A binder for HisH, a subunit of imidazole glycerol phosphate synthase from Pseudoalteromonas, faces a chemically mixed site. Oily and aromatic side chains lie among hydroxyls, histidines and a lysine, so covering the greasy parts risks burying polar groups without a partner. The structures and binding outcomes described here all come from computation, with nothing measured.

The target: MIAIINTGCANINSVRFAFERLGEQVEVITDPNKLKEFERAVLPGVGHASVAMQRLIDNDWQAAISSFDKPLLGICLGMQLMCDKTEEGSVETLSIIPGQLKALESNQLTLPHMGWNSLNIKTNHPIFEGINESDQVYYVHSFAHVPNKYTVATSDYGTEFSAIIAKDNFIGMQFHPEKSADVGERLLKNFLAL

The starting design, a 91-residue minibinder: GEVSKEELDKIMKEMLEKFKEKLKEEGKDVSKITVDLKENTFYVPKKYATEFAFFIHEETDNFEDYNEELLKAFLKIQPHYNEDGYFVVKV

Predicted starting complex, target first:
Amino acid sequence: MIAIINTGCANINSVRFAFERLGEQVEVITDPNKLKEFERAVLPGVGHASVAMQRLIDNDWQAAISSFDKPLLGICLGMQLMCDKTEEGSVETLSIIPGQLKALESNQLTLPHMGWNSLNIKTNHPIFEGINESDQVYYVHSFAHVPNKYTVATSDYGTEFSAIIAKDNFIGMQFHPEKSADVGERLLKNFLAL
Amino acid sequence: GEVSKEELDKIMKEMLEKFKEKLKEEGKDVSKITVDLKENTFYVPKKYATEFAFFIHEETDNFEDYNEELLKAFLKIQPHYNEDGYFVVKV
């Protein structure tokens, strides 16, 4: 049973369908008190960090997410919300996985970063079972986590940024695994196997 | 499988009009936002690039309900800037 955390700032359907195609039972939840009943959780997100963070605070999600002791996956904005802070709106976030989000810098490349890009695997984390260095994932984002010791994969778009971060039971993916074809599906299967 | 030219033209027209209506509701000038249906290409002023990129992303959630081949086509997009200052999106 997978919980999808609904804060009102997310494209939930594609994420839900991706896990259902893998044979999982999924429940979209709005009550943080229910989170502890689930074997895994997903924090999706799109939109502005300040709006999303305010909604998490207003709906008492901070403690529930931070204390969750089973695998939790943050996707795109959801990954960013698990970090310390973001330049998008100068917002402090959940401080679950250390690091900060900075605007992507590009002199010649289009912004936002939109399209397929390669993973540069940095560790042997179980999330990488069956994943190869040439594998590509789908991005659409303007801000990215600056690589640090919690970065397990990077991508390059004018500068190196964290593709995947991990600490304890928390995993963040800057790309959209639900839109990343067979590679995305493998990554989600590997998340389910944690 | 493939998306027919007629279906793609219809979808691209609908997307363009949806995006323009969204910007009009915000009081923004939409006069330079166009589509070339022969080339399957959107032309969007650079100042709207971020909004358009996320708009396309949101629209791909809708494709998953009814057309896998249309989804694949839109996920192959790699935008660029042209010399006239447009964010160019070829499907």

Each variant is built on the best design so far, the incumbent, and compared with it.

The first variant changes E to L at position 58 and E to D at 64, in the binder's second helix, and Q to I at loop position 78. Predicted affinity improves over the start. E58 only grazes the target's N11, whereas L58 rests against N11 and V46, plausibly a better home for an uncharged side chain. D64 gives up links to the target's S14 and R21, and I78 makes no lasting contact. Credit can't be divided, and all three changes carry into the new incumbent.

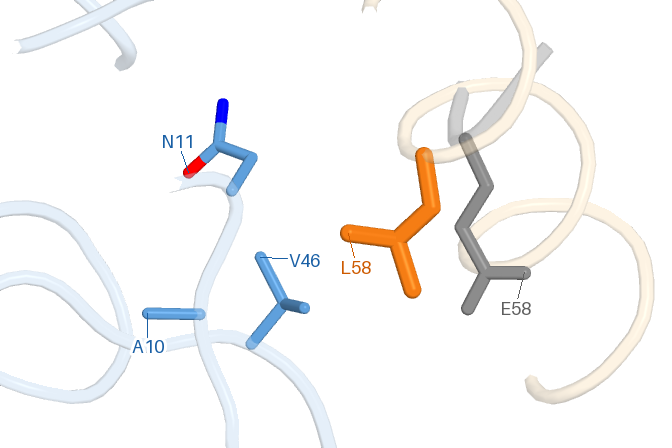
E to L at position 58 near the target's A10, N11 and V46, with the old side chain gray, the new one orange and target residues blue. Only one of the repeated predictions is pictured each time, with dashes for its possible hydrogen bonds; the text counts only contacts that most of the models share.

With F to W at position 54, in the same helix, the modelled interaction loses strength. The larger ring keeps the target's V140 but trades G47 and H141 for V46 and C76, suggesting that it has to sit differently to fit.

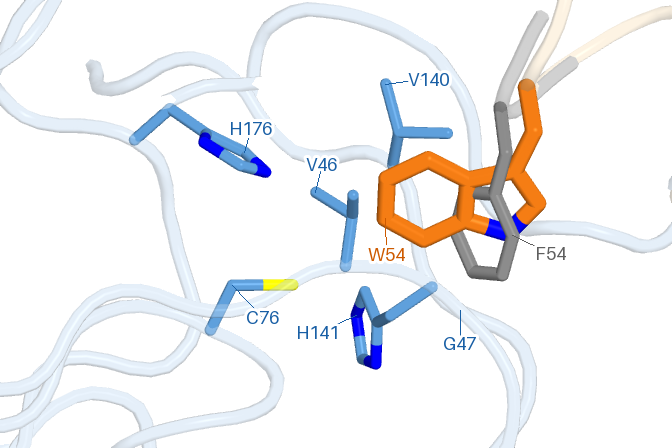
F to W at position 54, with the target's V46, G47, C76, V140 and H141.

Y to V at position 81, in the third strand, is worth a look because it impairs predicted binding. Tyrosine lies against the target's T110 and L111 and hydrogen bonds to the L111 backbone. Valine, short and without a hydroxyl, only brushes T110.

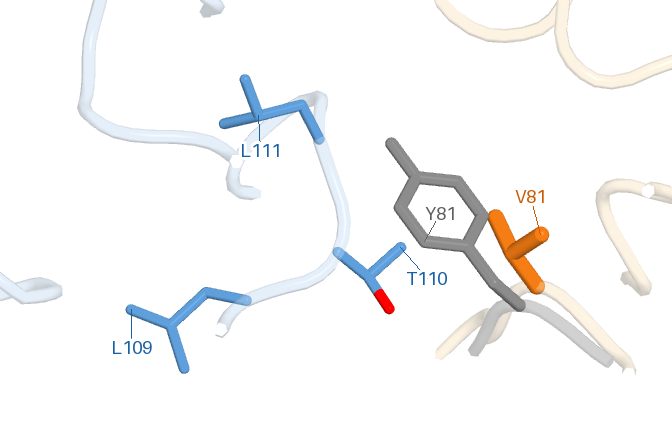
Y to V at position 81, with the target's L109, T110 and L111.

Status of D to T at position 61, in the second helix: predicted affinity diminished. Threonine still hydrogen bonds to the target's S14, but a neutral side chain cannot keep the salt bridge to K179, the likely cost.

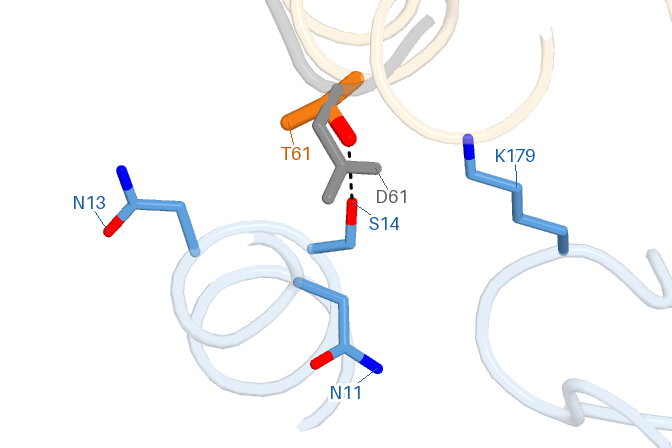
D to T at position 61, with the target's S14 and K179.

The variant with F to L at position 74, in the third helix, loses a great deal of predicted strength. F74 hardly reaches the target's Y138 and leucine makes no steady contact, so the interface explains little. The ring may support the binder's own fold.

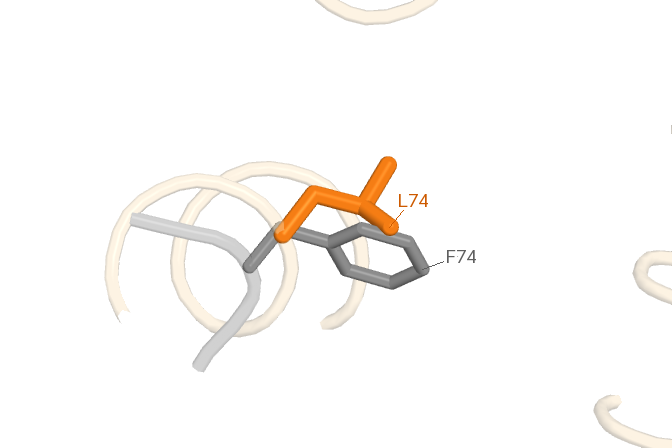
F to L at position 74, with no target residue close enough to draw.

Combining T to V at position 50, H to S at 57 and P to K at 79 severely impairs predicted binding. V50 swaps a hydrogen bond to the target's S142 for contact with P112. S57 has only a backbone hydrogen bond to K179, where histidine bonded to N11 and H176 and covered V140. K79 abandons the target's T110 and M114. Any of these losses could contribute.

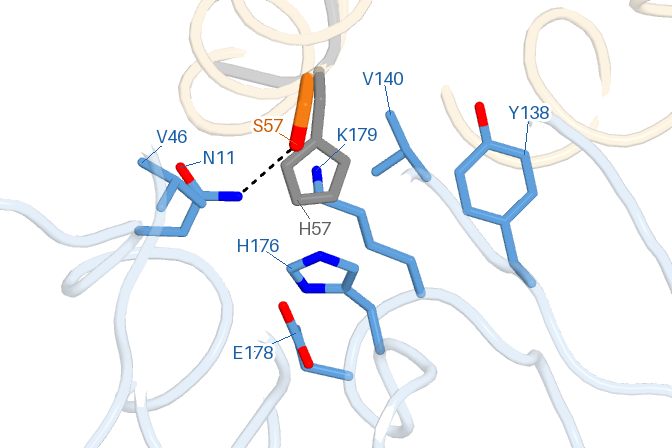
H to S at position 57, with the target's N11, V140, H176 and K179.

Status of L to Y at position 75, in the third helix: predicted affinity sharply diminished. The backbone hydrogen bond to the target's W116 survives, but the side chain leaves Y138 for W116. Contacts also vanish at the binder's F54 and F87, hinting that the ring nudges the whole binder.

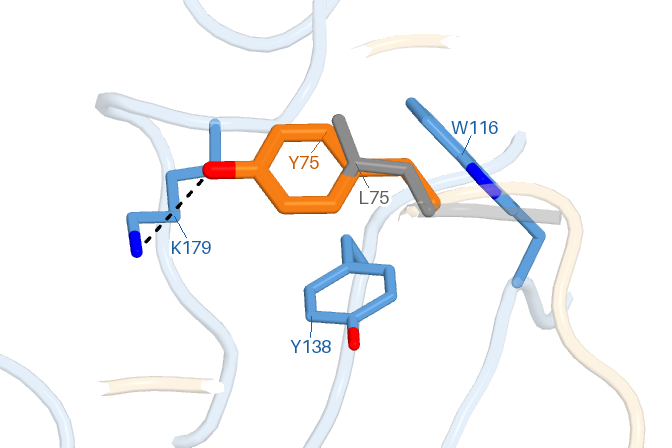
L to Y at position 75, with the target's W116, Y138 and K179.

With T to N at position 50, in the second helix, the modelled interaction keeps about the same strength. Either small polar residue can hydrogen bond to the target's S142, which may be all this spot asks. The incumbent keeps threonine.

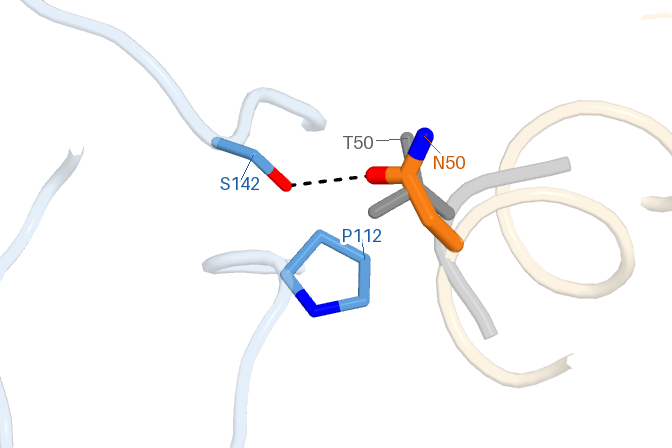
T to N at position 50, with the target's P112 and S142.

Changing L to N at position 58, T to P at 60 and L to E at 75 badly impairs predicted binding. N58 keeps the target's V46 but loses N11, P60 drops the hydrogen bond to K179, and E75 only skims W116, Y138 and K179. Proline may also distort the helix, though no one change can be blamed.

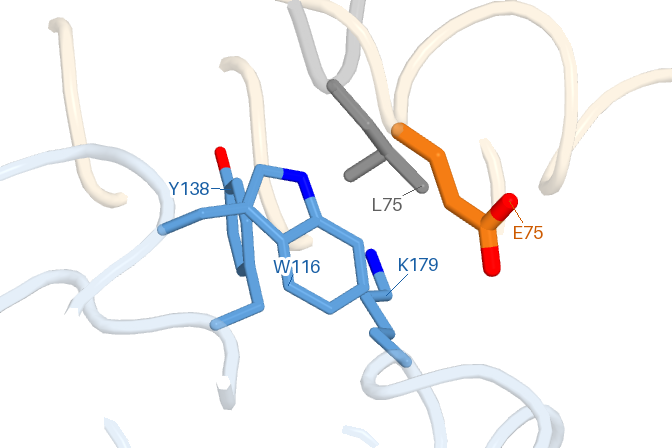
L to E at position 75, with the target's W116, Y138 and K179.

Status of H to L at position 57, in the second helix: predicted affinity improved. Leucine gives up the hydrogen bonds to the target's N11 and H176 and the contact with V140, yet still nestles against H176 and K179. Burying histidine's polar ring may cost more than its bonds repay. This variant becomes the incumbent.

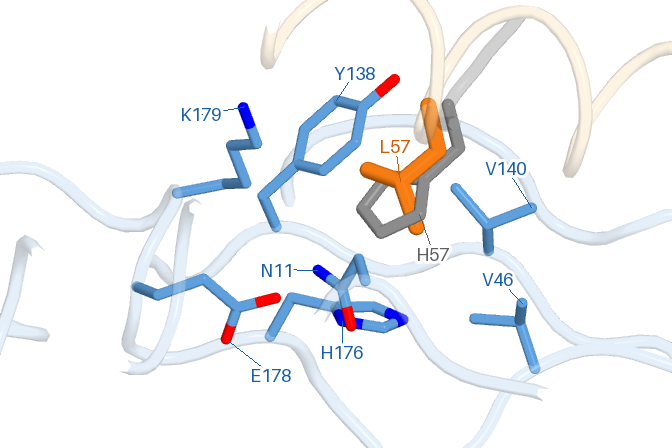
H to L at position 57, with the target's N11, V140, H176 and K179.

The variant with F to I at position 54 roughly keeps the incumbent's predicted strength. Phenylalanine now touches the target's V46, G47, C76 and V140, and isoleucine only V46, so the contacts don't explain the tie. F54 stays.

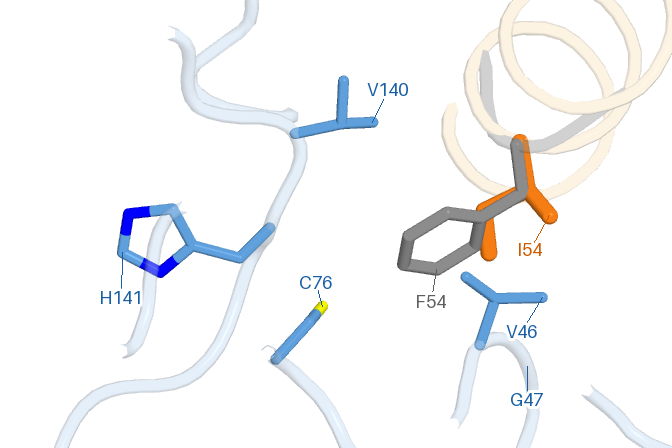
F to I at position 54, with the target's V46, G47, C76 and V140.

L to Y at position 75, now alongside L57, is worth a look because it greatly impairs predicted binding here too. Tyrosine keeps the target's Y138, adds packing against W116 and K179, and hydrogen bonds to K179, while the binder's I77 loses the target's M114. The extra contacts apparently can't compensate for a poor fit.

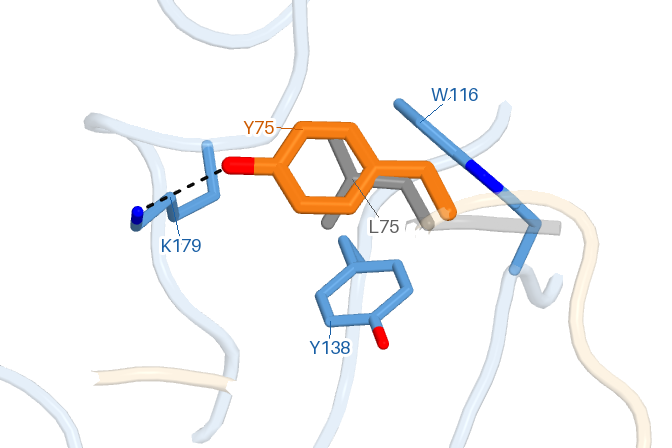
L to Y at position 75, with the target's W116, Y138 and K179.

Status of D to L at position 61, P to A at 79 and Y to N at 81: predicted affinity greatly diminished. The original residues engage the target's S14, K179, T110, L111 and M114. The variant has no reliably modelled placement, so its contacts can't be read.

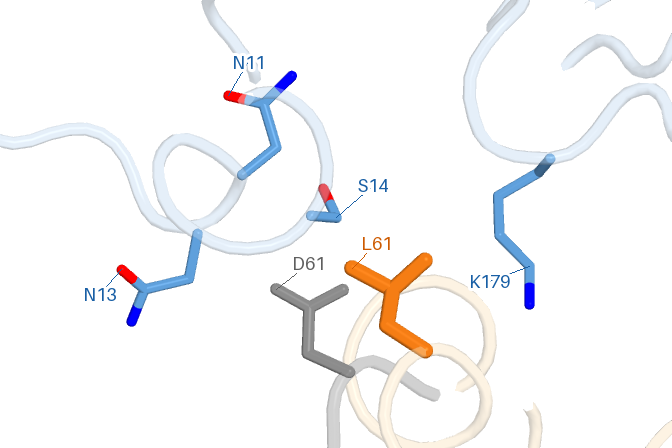
D to L at position 61, with the target's N11, N13, S14 and K179.

With T to N at position 50, L to W at 75 and Y to Q at 81, the modelled interaction weakens drastically. N50 keeps its bond to the target's S142, W75 spreads across W116, Y138 and K179, and Q81 loses L111. Since N50 alone was neutral in an earlier incumbent, suspicion falls on the other two.

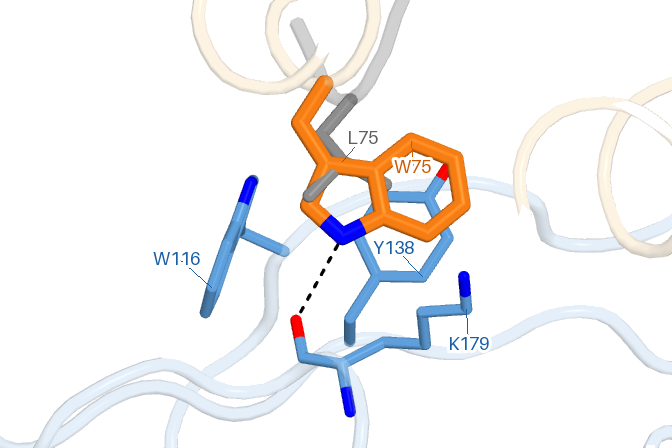
L to W at position 75, with the target's W116, Y138 and K179.

Y to Q at position 81, on its own, impairs predicted binding, though less than that trio does. A backbone hydrogen bond to the target's T110 replaces the ring's packing and the bond to L111. Polarity alone seems no substitute for tyrosine's shape and reach.

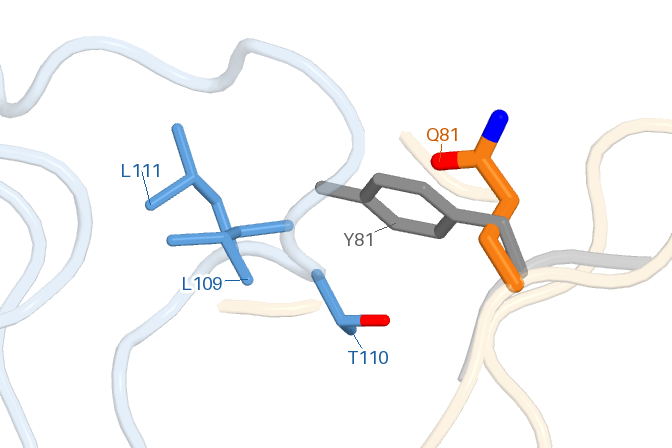
Y to Q at position 81, with the target's L109, T110 and L111.

Status of H to Y at position 80, in the third strand: predicted affinity roughly retained. Both rings merely brush the target's T110, so this position probably contributes little. H80 stays.

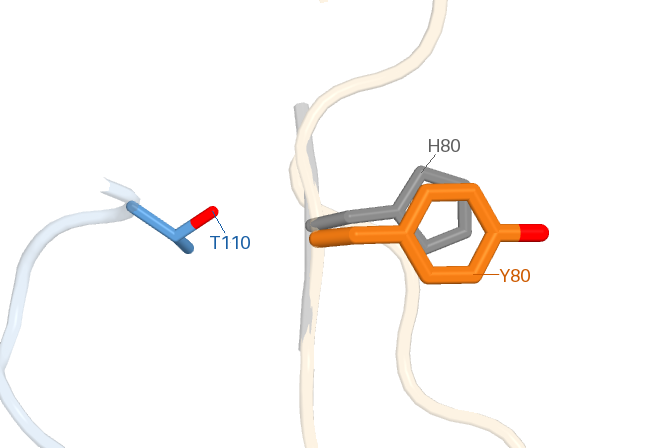
H to Y at position 80, with the target's T110.

The variant with F to M at position 54, T to V at 60 and L to A at 75 loses much of the incumbent's predicted strength. M54 keeps the target's V46 and V140 but not G47 or C76, V60 cannot hydrogen bond to K179, and A75 no longer reaches Y138. The binder's D61 also loses its salt bridge, and these effects can't be separated.

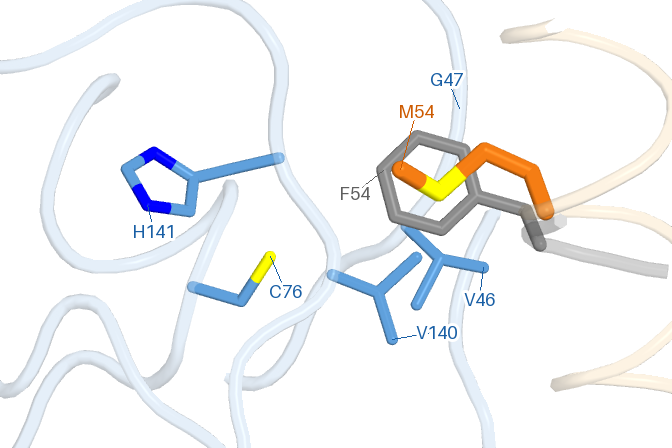
F to M at position 54, with the target's V46, G47, C76 and V140.

Y to R at position 81 is worth a look because it steeply impairs predicted binding. Arginine is long, but it only grazes the target's T110 and misses L111, and the binder's A53 and P79 lose contacts too. A flexible, charged chain seems a poor replacement for the flat ring.

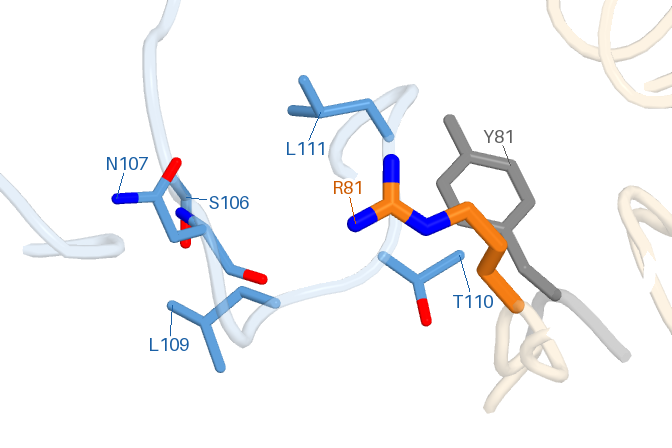
Y to R at position 81, with the target's L109, T110 and L111.

The best design overall carries E to L at position 58, E to D at 64, Q to I at 78 and H to L at 57. It is predicted to bind far better than the start, with a confidently modelled interface.

Its sequence: GEVSKEELDKIMKEMLEKFKEKLKEEGKDVSKITVDLKENTFYVPKKYATEFAFFILLETDNFDDYNEELLKAFLKIIPHYNEDGYFVVKV

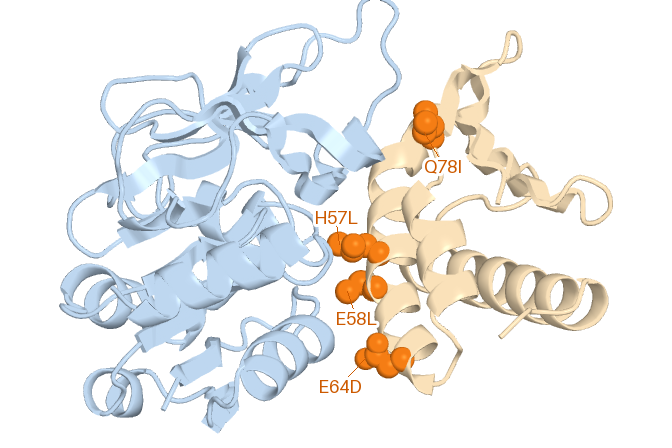
The final complex, with the target pale blue, the binder pale orange and side chains that differ from the start as orange spheres.

The predictions favor a second helix with a hydrophobic middle and polar partners on either side. Position 54 takes F or I against the target's V46, L57 lies on H176 and K179, and L58, never tested alone, covers N11 and V46. Position 50 accepts T or N for the target's S142, while the binder's T60 and negatively charged D61 hold the target's K179.

Beyond that helix, they favor leucine at 75 against the target's Y138, with its backbone bonded to W116, and tyrosine at 81 to cover T110 and bond to the L111 backbone. The binder's I56, I77 and P79 supply nonpolar cover for the target's M114. The changes to avoid are tryptophan at 54, a large aromatic at 75, losing the charge at 61, and replacing Y81 or F74, even though F74 scarcely meets the target.